The target was a DUF3888 domain-containing protein from Cohnella xylanilytica, possibly just one domain of it. Its binding site combined loops carrying hydrophobic and charged side chains with neighboring strands and a little helix.

Target sequence: MFKPIDIVLSQYNDKRQFMVDKVVGIQRLEQGKYYWEATLKVTTFQGAHNPPYHYYTITFTNLFSDQLKVVSVQRTD

The starting binder, an antibody Fv: VH: EVQLQESGPGLVKPGGSLSLSCAASGFTSNILVMSWVRQTPERGLEWVAYIDIFDGSTYAPSTVKGRFTVSRDNAKNTLYLQMNSLTSEDTAVYYCAALRLSSLKISDYWGQGTLVTVSS VL: DIQMTQSPASLSASVGDRVTITCRASENVRDYLAWYQQKPGKSPKLLVYNADTLKEGVPSRFSGSGSGTDFSLTISSLQPEDFATYYCQHSSSKGFTFGSGTKLEIK

Predicted complex (target, then binder):
């Protein structure tokens, strides 16, 4: 889970600490299957949660590959 | 939907080089990967290059590694394949392909294919 | 590179027949196995992904099964439009290798 977040942040040149604000949802391929999409909201910050903040909505999947893949990213700040 | 169009056919002598392009148009959000796949009657389908759209990572099979390089121009939504040190074994139809994932549904998109001929 | 051994190389069958095509991976690929259909002069089309999930719009007479290294594609009652070449493909961190293909011909 954290490795895909690090990959996203590196693409935005954002090297700051982050927190996962919430898990927006998890959708599974079907019941009894291990294949899913998950969407997270993540915030980056300076020091002890100080501004400036960047907000990311990130969707990951294990459907296509045995390694997690980023499906989409939206940055809102 | 997504439409893919490869560059026109190519003829090149052994030892030569050729660059293919693939323009992507239409609704291209949520494309996970793009790839180059080649085909001959004798060998069938063979992947020759793969690129992860999000992080730009590339992969190639050992048969072409070091000779073929895939790259992408995000601004133009264009995939490229640089082919060097070509031999007659590289003669094939080359397809551009993409996989899109939305709500756990995979959609595949293919170009029409372009013939590359390596001949003395 | 993972090798994909596909059999048979060719198969003759009649409309209405049940046919099964097999694919074996040289290493465990879990369920990351796809099946493609290709008709002459056309680009390939995805039929099945993740071993047994039908792509939207694919007729229910197609089914995929298997996991690990051994996989199959079954067509329960052949239709005239099913005569084509079929390819399996794994998709993993180790590559995207296709099987050698199975040509399905009318008998």
């Amino acid at each position: 889970m954290f490795k895909p977040i690090d990959i996203v942040l590196s693409q935005y040149n954002d090297k700051r600490q982050f927190m996962v604000d919430k898990v927006v949802g998890i959708q599974r391929l079907e019941q009894g299957k291990y294949y899913w999409e998950a969407t997270l909201k993540v915030t980056t910050f300076q020091g002890a949660h100080n501004p400036p903040y960047h907000y990311y909505t990130i969707t990951f999947t294990n459907l296509f590959s045995d390694q997690l893949k980023v499906v989409s990213v939206q940055r809102t700040d | 939907e997504v439409q893919l169009q490869e560059s026109g056919p190519g003829l090149v002598k052994p030892g030569g080089s050729l660059s293919l392009s693939c323009a992507a148009s239409g609704f291209t959000s949520n494309i996970l990967v793009m790839s180059w796949v080649r085909q001959t009657p004798e060998r069938g389908l063979e992947w020759v290059a793969y690129i992860d759209i999000f992080d730009g990572s590339t992969y190639a099979p050992s048969t072409v590694k070091g000779r073929f390089t895939v790259s992408r121009d995000n601004a133009k939504n264009t995939l490229y394949l640089q082919m060097n040190s070509l031999t007659s074994e590289d003669t094939a139809v080359y397809y551009c392909a993409a996989l899109r994932l939305s709500s756990l549904k995979i959609s595949d998109y293919w170009g029409q294919g372009t013939l590359v001929t390596v001949s003395s | 590179d993972i090798q994909m051994t596909q059999s048979p190389a060719s198969l003759s069958a009649s409309v209405g027949d049940r046919v099964t095509i097999t694919c074996r991976a040289s290493e465990n690929v879990r369920d990351y196995l796809a099946w493609y259909q290709q008709k002459p002069g056309k680009s390939p089309k995805l039929l099945v992904y993740n071993a047994d999930t039908l792509k939207e719009g694919v007729p229910s007479r197609f089914s995929g099964s298997g996991s690990g290294t051994d996989f199959s594609l079954t067509i329960s009652s052949l239709q005239p439009e099913d005569f084509a070449t079929y390819y399996c493909q794994h998709s993993s961190s180790k590559g995207f290798t296709f099987g050698s293909g199975t040509k399905l011909e009318i008998k």

Nothing was measured experimentally; structures and binding effects alike were computational predictions. Numbering runs sequentially along each chain, not by an antibody scheme. Binder residues are labeled heavy-chain or light-chain, and all other numbered residues belong to the target.

## Variant 1: Both third loops

The first variant combined heavy-chain Leu104Val with light-chain Ser91Arg/Ser92Thr. The leucine lay against the target's Gln27, Arg28, Leu29, Trp36 and Glu37. Light-chain Ser91 touched Phe64 and hydrogen-bonded to its backbone, while the next serine grazed Ser65 and Asp66.

The prediction was that this variant might well bind as tightly as the starting design, which remained the current lead. The valine kept only Leu29, the arginine made little contact, and the threonine met Asp66. Gains and losses may have canceled.

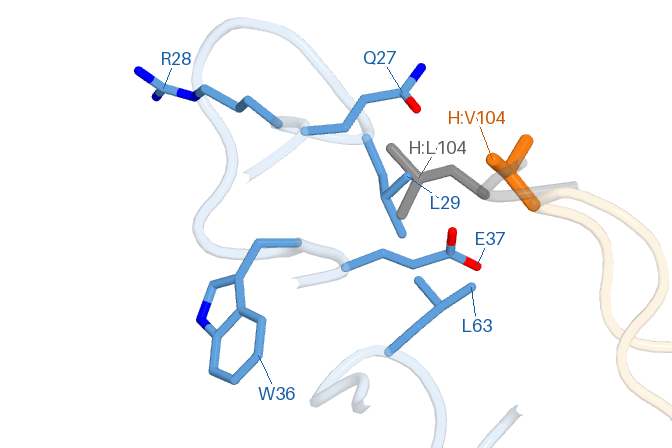
Heavy-chain Leu104Val near target Leu29, Trp36 and Glu37, with the old side chain gray, the new one orange and target residues blue. In every panel, a dashed line is a polar contact in that particular model; only those that persist from model to model count as bonds in the text.

## Variant 2: Two polar contacts

Light-chain Asp31Ile/Asn50Val replaced residues that hydrogen-bonded to Tyr35 and the Leu63 backbone, respectively.

As modeled, it probably bound about as well as the current lead, and it was not kept. Both new side chains rested against the same partners without those bonds, suggesting that hydrophobic contact could compensate.

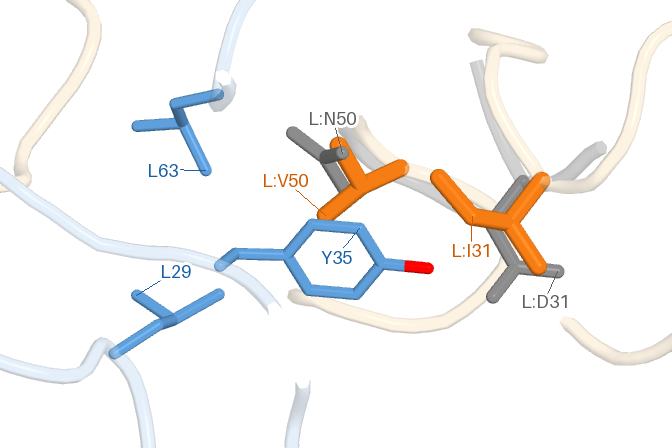
Light-chain Asp31Ile/Asn50Val with target Leu29, Tyr35 and Leu63.

## Variant 3: Across the heavy chain

In heavy-chain Leu32Lys/Phe54Tyr/Ser103Arg, the original leucine touched Phe64 and Val71, and the phenylalanine sat among Ile7, Val8, Gln11, Val70 and Val73. The serine skimmed Gln27 and Glu37.

Predicted affinity was lower than the current lead's. No reliable binding arrangement emerged, so any penalty for adding polarity to hydrophobic patches remained a guess.

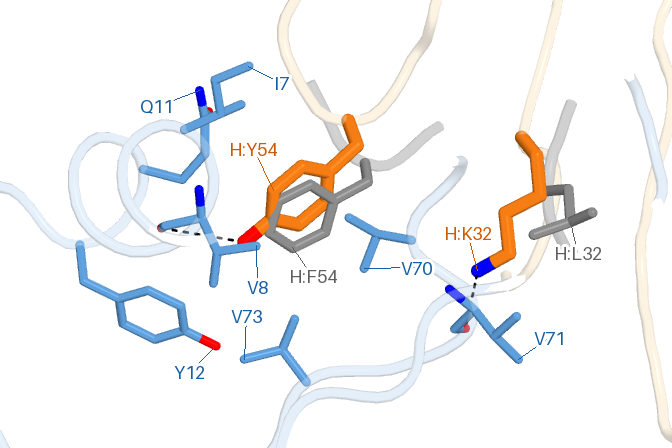
Heavy-chain Leu32Lys/Phe54Tyr with target Ile7, Gln11, Val70 and Val71.

## Variant 4: Within CDR-H3

Heavy-chain Ser103Glu/Ile106His changed that same serine and an isoleucine resting on Leu63.

The calculations suggested it might well bind less tightly than the current lead. Its placement was too uncertain to read contacts from, although histidine may have been a poorer partner for the target's leucine.

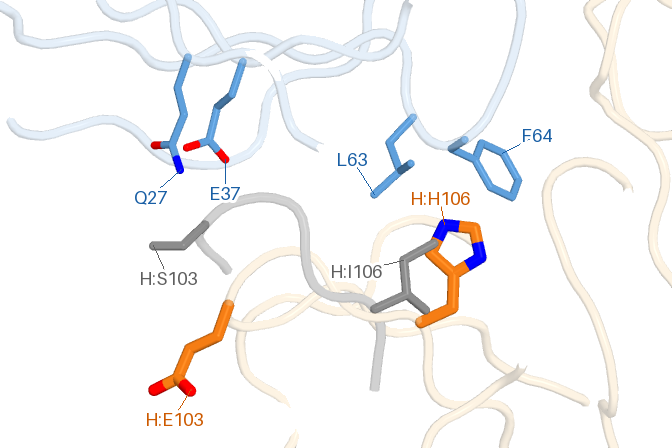
Heavy-chain Ser103Glu/Ile106His with target Gln27, Glu37 and Leu63.

## Variant 5: Two phenylalanines

Heavy-chain Leu104Phe came with light-chain Tyr32Phe. The leucine occupied the patch around Trp36. The tyrosine contacted Tyr35 and Leu63 through Asp66, and hydrogen-bonded to the backbones of Asn62 and Ser65.

This variant probably bound worse, according to the prediction, and could not be positioned reliably. Either the missing hydroxyl or the added heavy-chain bulk could have been responsible.

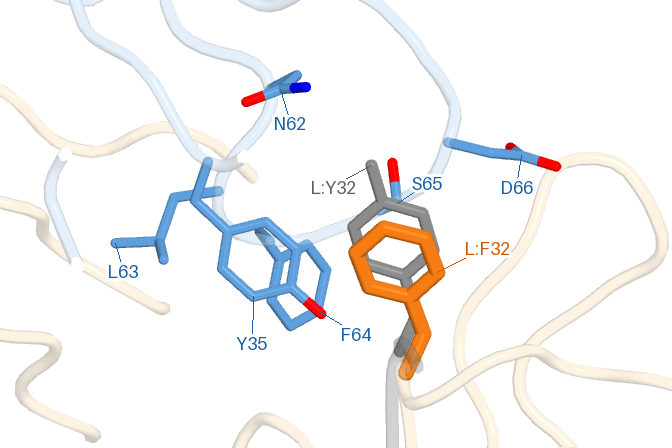
Light-chain Tyr32Phe with target Tyr35 and Asn62 through Asp66.

## Variant 6: Around Phe64

Heavy-chain Leu99His and light-chain Ser91Arg altered two residues touching Phe64, the serine also bonding to its backbone.

Computed affinity was higher, and this became the current lead. Both replacements lay against Phe64, and heavy-chain Ile106 joined them, although the backbone bond disappeared. Histidine and arginine have flat groups that can pair well with an aromatic ring, a plausible explanation. Neither could take sole credit, and the arginine had already appeared in the neutral first variant.

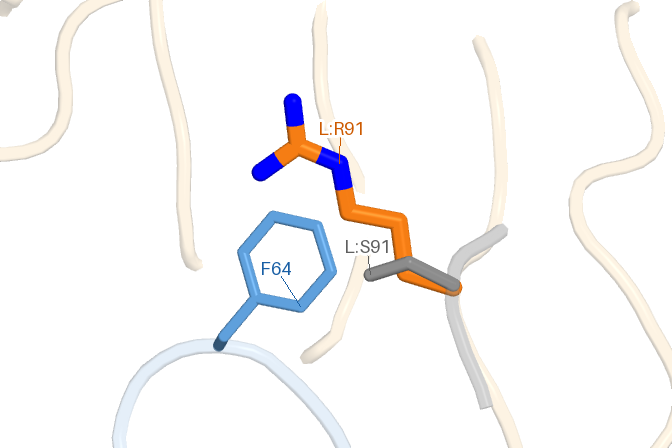
Light-chain Ser91Arg with target Phe64.

## Variant 7: Near Leu29

Next came heavy-chain Leu104Gly with light-chain Thr53Ile. In the current lead, the leucine touched Gln27, Arg28, Trp36, Glu37 and Leu63, while the threonine hardly reached Leu29.

Modeling indicated that the variant might well bind more tightly, and both substitutions were carried forward. The glycine made only glancing contacts, but the isoleucine settled against Glu30 and Tyr35. That new packing may have helped, and the leucine's broad contact was apparently dispensable.

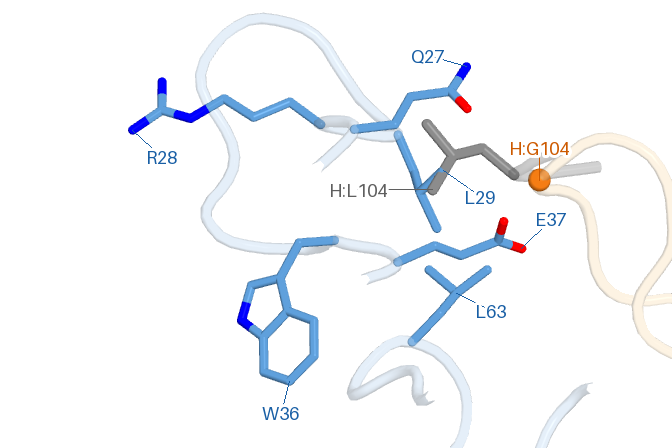
Heavy-chain Leu104Gly with target Gln27, Leu29, Trp36 and Glu37.

## Variant 8: Smaller light-chain residues

Light-chain Ile53Val/Arg91Gly/Phe96Leu shortened the isoleucine on Glu30 and Tyr35, along with two side chains touching Phe64.

Predicted binding was probably far worse than the current lead's. The valine retained only Glu30, the glycine scarcely met Phe64, and the leucine found no lasting partner. Stripping cover from two target aromatic rings was the likely cost.

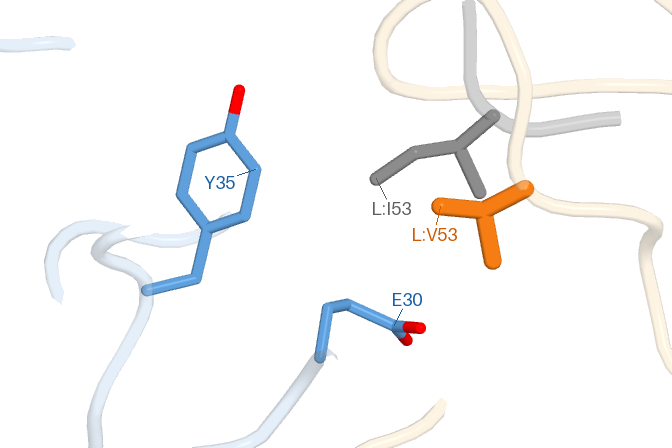
Light-chain Ile53Val with target Glu30 and Tyr35.

## Variant 9: The start of CDR-L2

Light-chain Tyr49Asn/Asn50Asp replaced a framework tyrosine that brushed Glu30 and Leu63, and an asparagine that touched Tyr35 and bonded to the Leu63 backbone.

Expected affinity was much lower. In a shifted complex, the new asparagine hydrogen-bonded to Gln31 and the aspartate to the Gly32 backbone. These bonds apparently did not repay the loss of the Leu63 bond and of heavy-chain contacts with Ile7, Leu63 and Phe64.

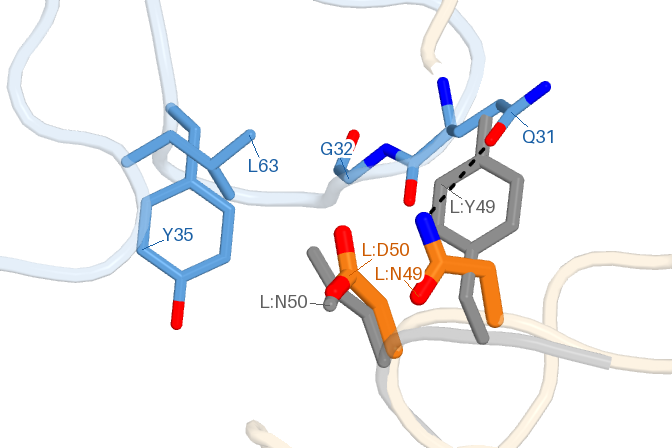
Light-chain Tyr49Asn/Asn50Asp with target Gln31, Gly32, Tyr35 and Leu63, the old binder overlaid on the new pose.

## Variant 10: Revisiting a pair

Heavy-chain His99Leu and light-chain Arg91Ser restored the starting residues at two positions contacting Phe64.

By the calculations, this variant might well bind less tightly than the current lead. Both restored residues touched Phe64, and the serine made hydrogen bonds with Phe64 and Ser65. The histidine and arginine pair thus seemed preferable in a second background, despite forgoing those bonds.

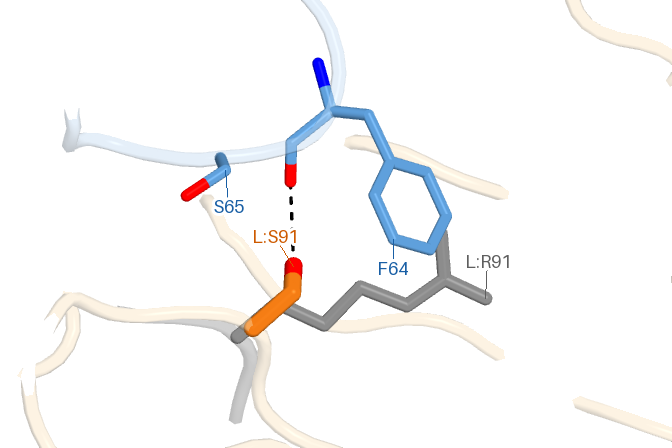
Light-chain Arg91Ser with target Phe64 and Ser65.

## Variant 11: CDR-H2 and CDR-L3

Heavy-chain Tyr50Arg/Asp55Gly accompanied light-chain Phe96Tyr. The old tyrosine grazed Gln67, the aspartate lay against Ile7, and the phenylalanine touched Phe64.

The modeled variant probably bound better, and it became the current lead. The new tyrosine kept Phe64 and added a hydrogen bond to Lys69, while the glycine's backbone bonded to Gln11. Heavy-chain Asn30 and Leu32 regained Val71. These gains may have outweighed any repulsion from placing the arginine near the similarly positive Lys69.

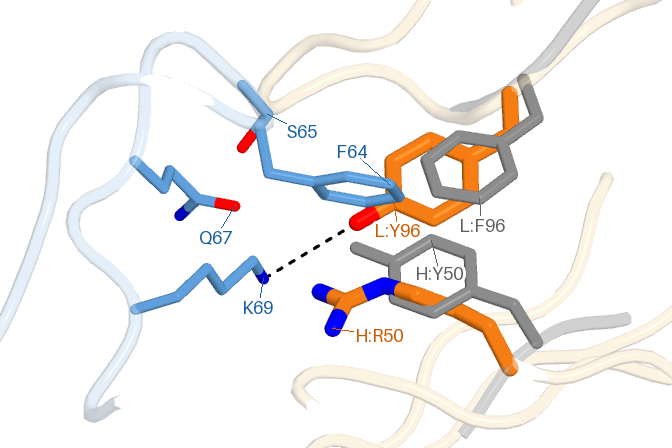
Light-chain Phe96Tyr and heavy-chain Tyr50Arg with target Phe64, Gln67 and Lys69.

## Variant 12: Size and charge

Heavy-chain Leu101Val/Lys105Glu changed a leucine touching Thr61 and Val71 and a lysine salt-bridged to Glu30.

Predicted affinity fell below the current lead's. The valine contacted Leu63 instead, and the glutamate only skimmed that residue. Reversing the charge removed the salt bridge, a likely cost, though valine's shorter reach could also have mattered.

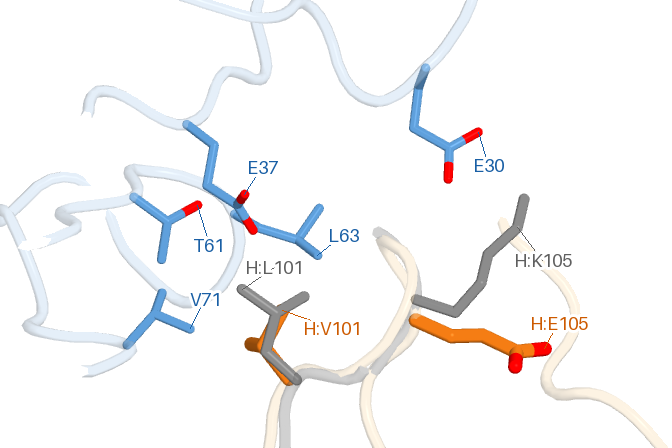
Heavy-chain Leu101Val/Lys105Glu with target Glu30, Thr61, Leu63 and Val71.

## Variant 13: Across the site

Heavy-chain Gly55Leu/His99Phe was paired with light-chain Ile53Asp. The glycine bonded to Gln11, the histidine touched Phe64, and the isoleucine lay against Glu30, Lys33 and Tyr35.

The prediction was that it might well bind more weakly. The leucine reached Pro4, Ile7 and Val70 without the Gln11 bond, and the phenylalanine kept Phe64. The aspartate formed a salt bridge with Lys33 but sat near negative Glu30, which lost its bridge to heavy-chain Lys105. These polar disruptions may have outweighed the added packing.

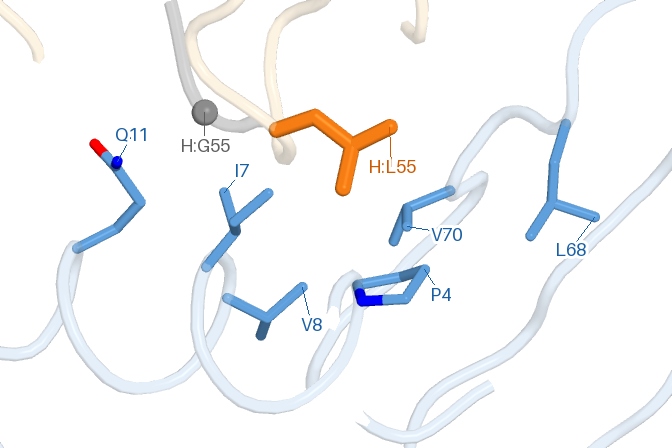
Heavy-chain Gly55Leu with target Pro4, Ile7, Gln11 and Val70.

## Variant 14: Two ring substitutions

Heavy-chain Leu32Phe and light-chain Tyr49His replaced a leucine on Phe64 and Val71 and a tyrosine that now rested on Leu63.

As computed, the variant probably bound far worse. With no dependable model of the complex, crowding by the phenylalanine and poorer coverage of Leu63 were only possibilities.

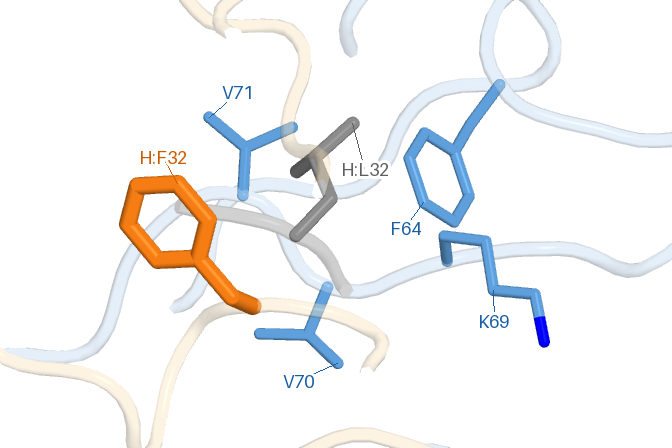
Heavy-chain Leu32Phe with target Phe64, Lys69 and Val71.

## Variant 15: Two tryptophans

Heavy-chain Gly104Trp came with light-chain Ile53Trp. The glycine made little contact, whereas the isoleucine touched Glu30, Lys33 and Tyr35.

Modeled affinity dropped sharply. The heavy-chain tryptophan spread over Gln27 through Leu29 and Tyr35 through Glu37, and the other met Leu29, Tyr35 and Leu63. However, the Glu30 salt bridge vanished, heavy-chain Phe54 lost Val71, and light-chain Tyr49 lost Leu63. The large rings may have displaced more useful interactions.

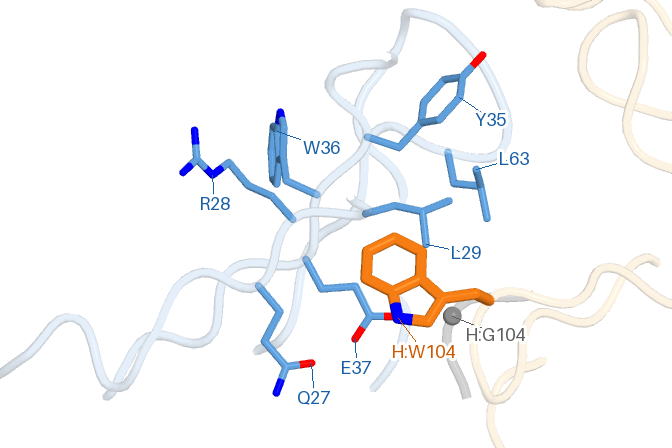
Heavy-chain Gly104Trp with target Gln27, Leu29, Tyr35 and Trp36.

## Variant 16: Beside Lys69 and Val71

Heavy-chain Leu32Lys/Asp52Tyr changed the leucine on Phe64 and Val71 and an aspartate salt-bridged to Lys69.

The calculations suggested it might well bind much less tightly than the current lead. The lysine kept both contacts and bonded to the Val71 backbone, while the tyrosine touched Lys69 without balancing its charge. Losing that salt bridge, or putting a charge in a hydrophobic patch, could explain the result.

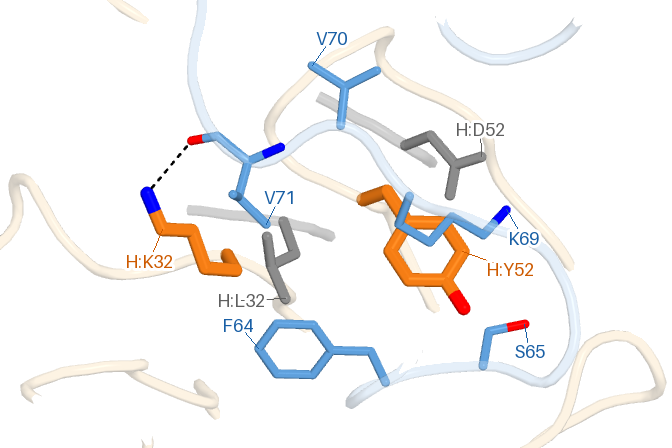
Heavy-chain Leu32Lys/Asp52Tyr with target Phe64, Lys69 and Val71.

## Variant 17: Across the light chain

In light-chain Arg30Gly/Asn50Asp/Tyr96Met, the old arginine only brushed Asp66. The asparagine touched Tyr35 and bonded to the Leu63 backbone, and the tyrosine engaged Phe64 and Lys69.

Predicted binding was probably far worse, and no trustworthy arrangement emerged to explain it. Methionine lacks tyrosine's ring and hydroxyl, and aspartate lacks asparagine's hydrogen-bond donor, so either could have contributed.

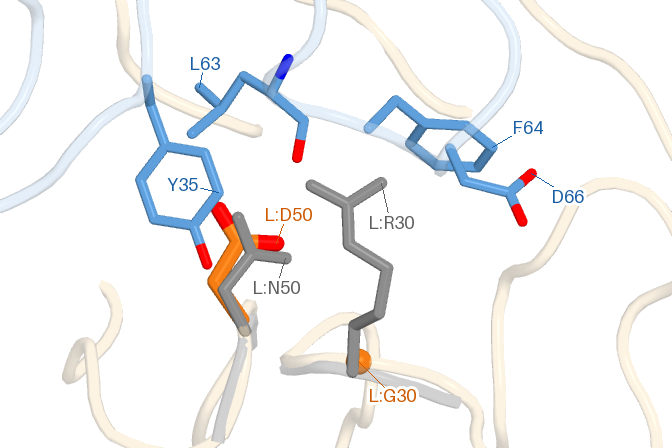
Light-chain Arg30Gly/Asn50Asp with target Tyr35, Leu63 and Asp66, the variant overlaid on the earlier design's pose.

## The resulting design

The best design overall was variant 11, carrying heavy-chain Tyr50Arg/Asp55Gly/Leu99His/Leu104Gly and light-chain Thr53Ile/Ser91Arg/Phe96Tyr. It was predicted to bind far better than the start, with moderate confidence in the modeled interface.

Final sequence: VH: EVQLQESGPGLVKPGGSLSLSCAASGFTSNILVMSWVRQTPERGLEWVARIDIFGGSTYAPSTVKGRFTVSRDNAKNTLYLQMNSLTSEDTAVYYCAAHRLSSGKISDYWGQGTLVTVSS VL: DIQMTQSPASLSASVGDRVTITCRASENVRDYLAWYQQKPGKSPKLLVYNADILKEGVPSRFSGSGSGTDFSLTISSLQPEDFATYYCQHRSSKGYTFGSGTKLEIK

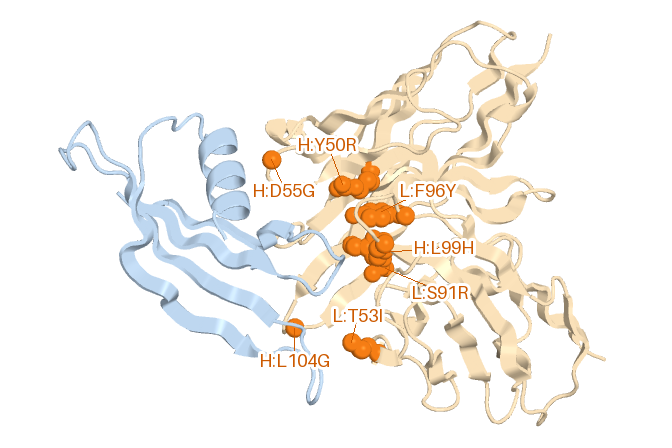
The whole final complex, with the target pale blue, the binder pale orange and side chains that differ from the start as orange spheres.

The predictions favored a binder that surrounded the target's Leu63 and Phe64. Heavy-chain His99 and light-chain Arg91, Tyr32 and Tyr96 brought flat groups to Phe64, alongside aliphatic heavy-chain Leu32 and Val33. Hydrophobic heavy-chain Ile106 and light-chain Tyr49 covered Leu63. Farther out, the preferred design put nonpolar heavy-chain Phe54 and Leu101 around Val71, and light-chain Ile53 against Tyr35.

It also matched charges, pairing heavy-chain Asp52 with Lys69, heavy-chain Lys105 with Glu30, and light-chain Asp52 with Lys33, and it kept glycines at heavy-chain positions 55 and 104.

The predictions disfavored variants that broke the heavy-chain salt bridges, trimmed the side chains around Phe64, put aromatic bulk at heavy-chain 104, placed lysine or phenylalanine at heavy-chain 32, or introduced aspartate at light-chain 50 or 53. Because substitutions always came in groups, each single-position preference remained an inference.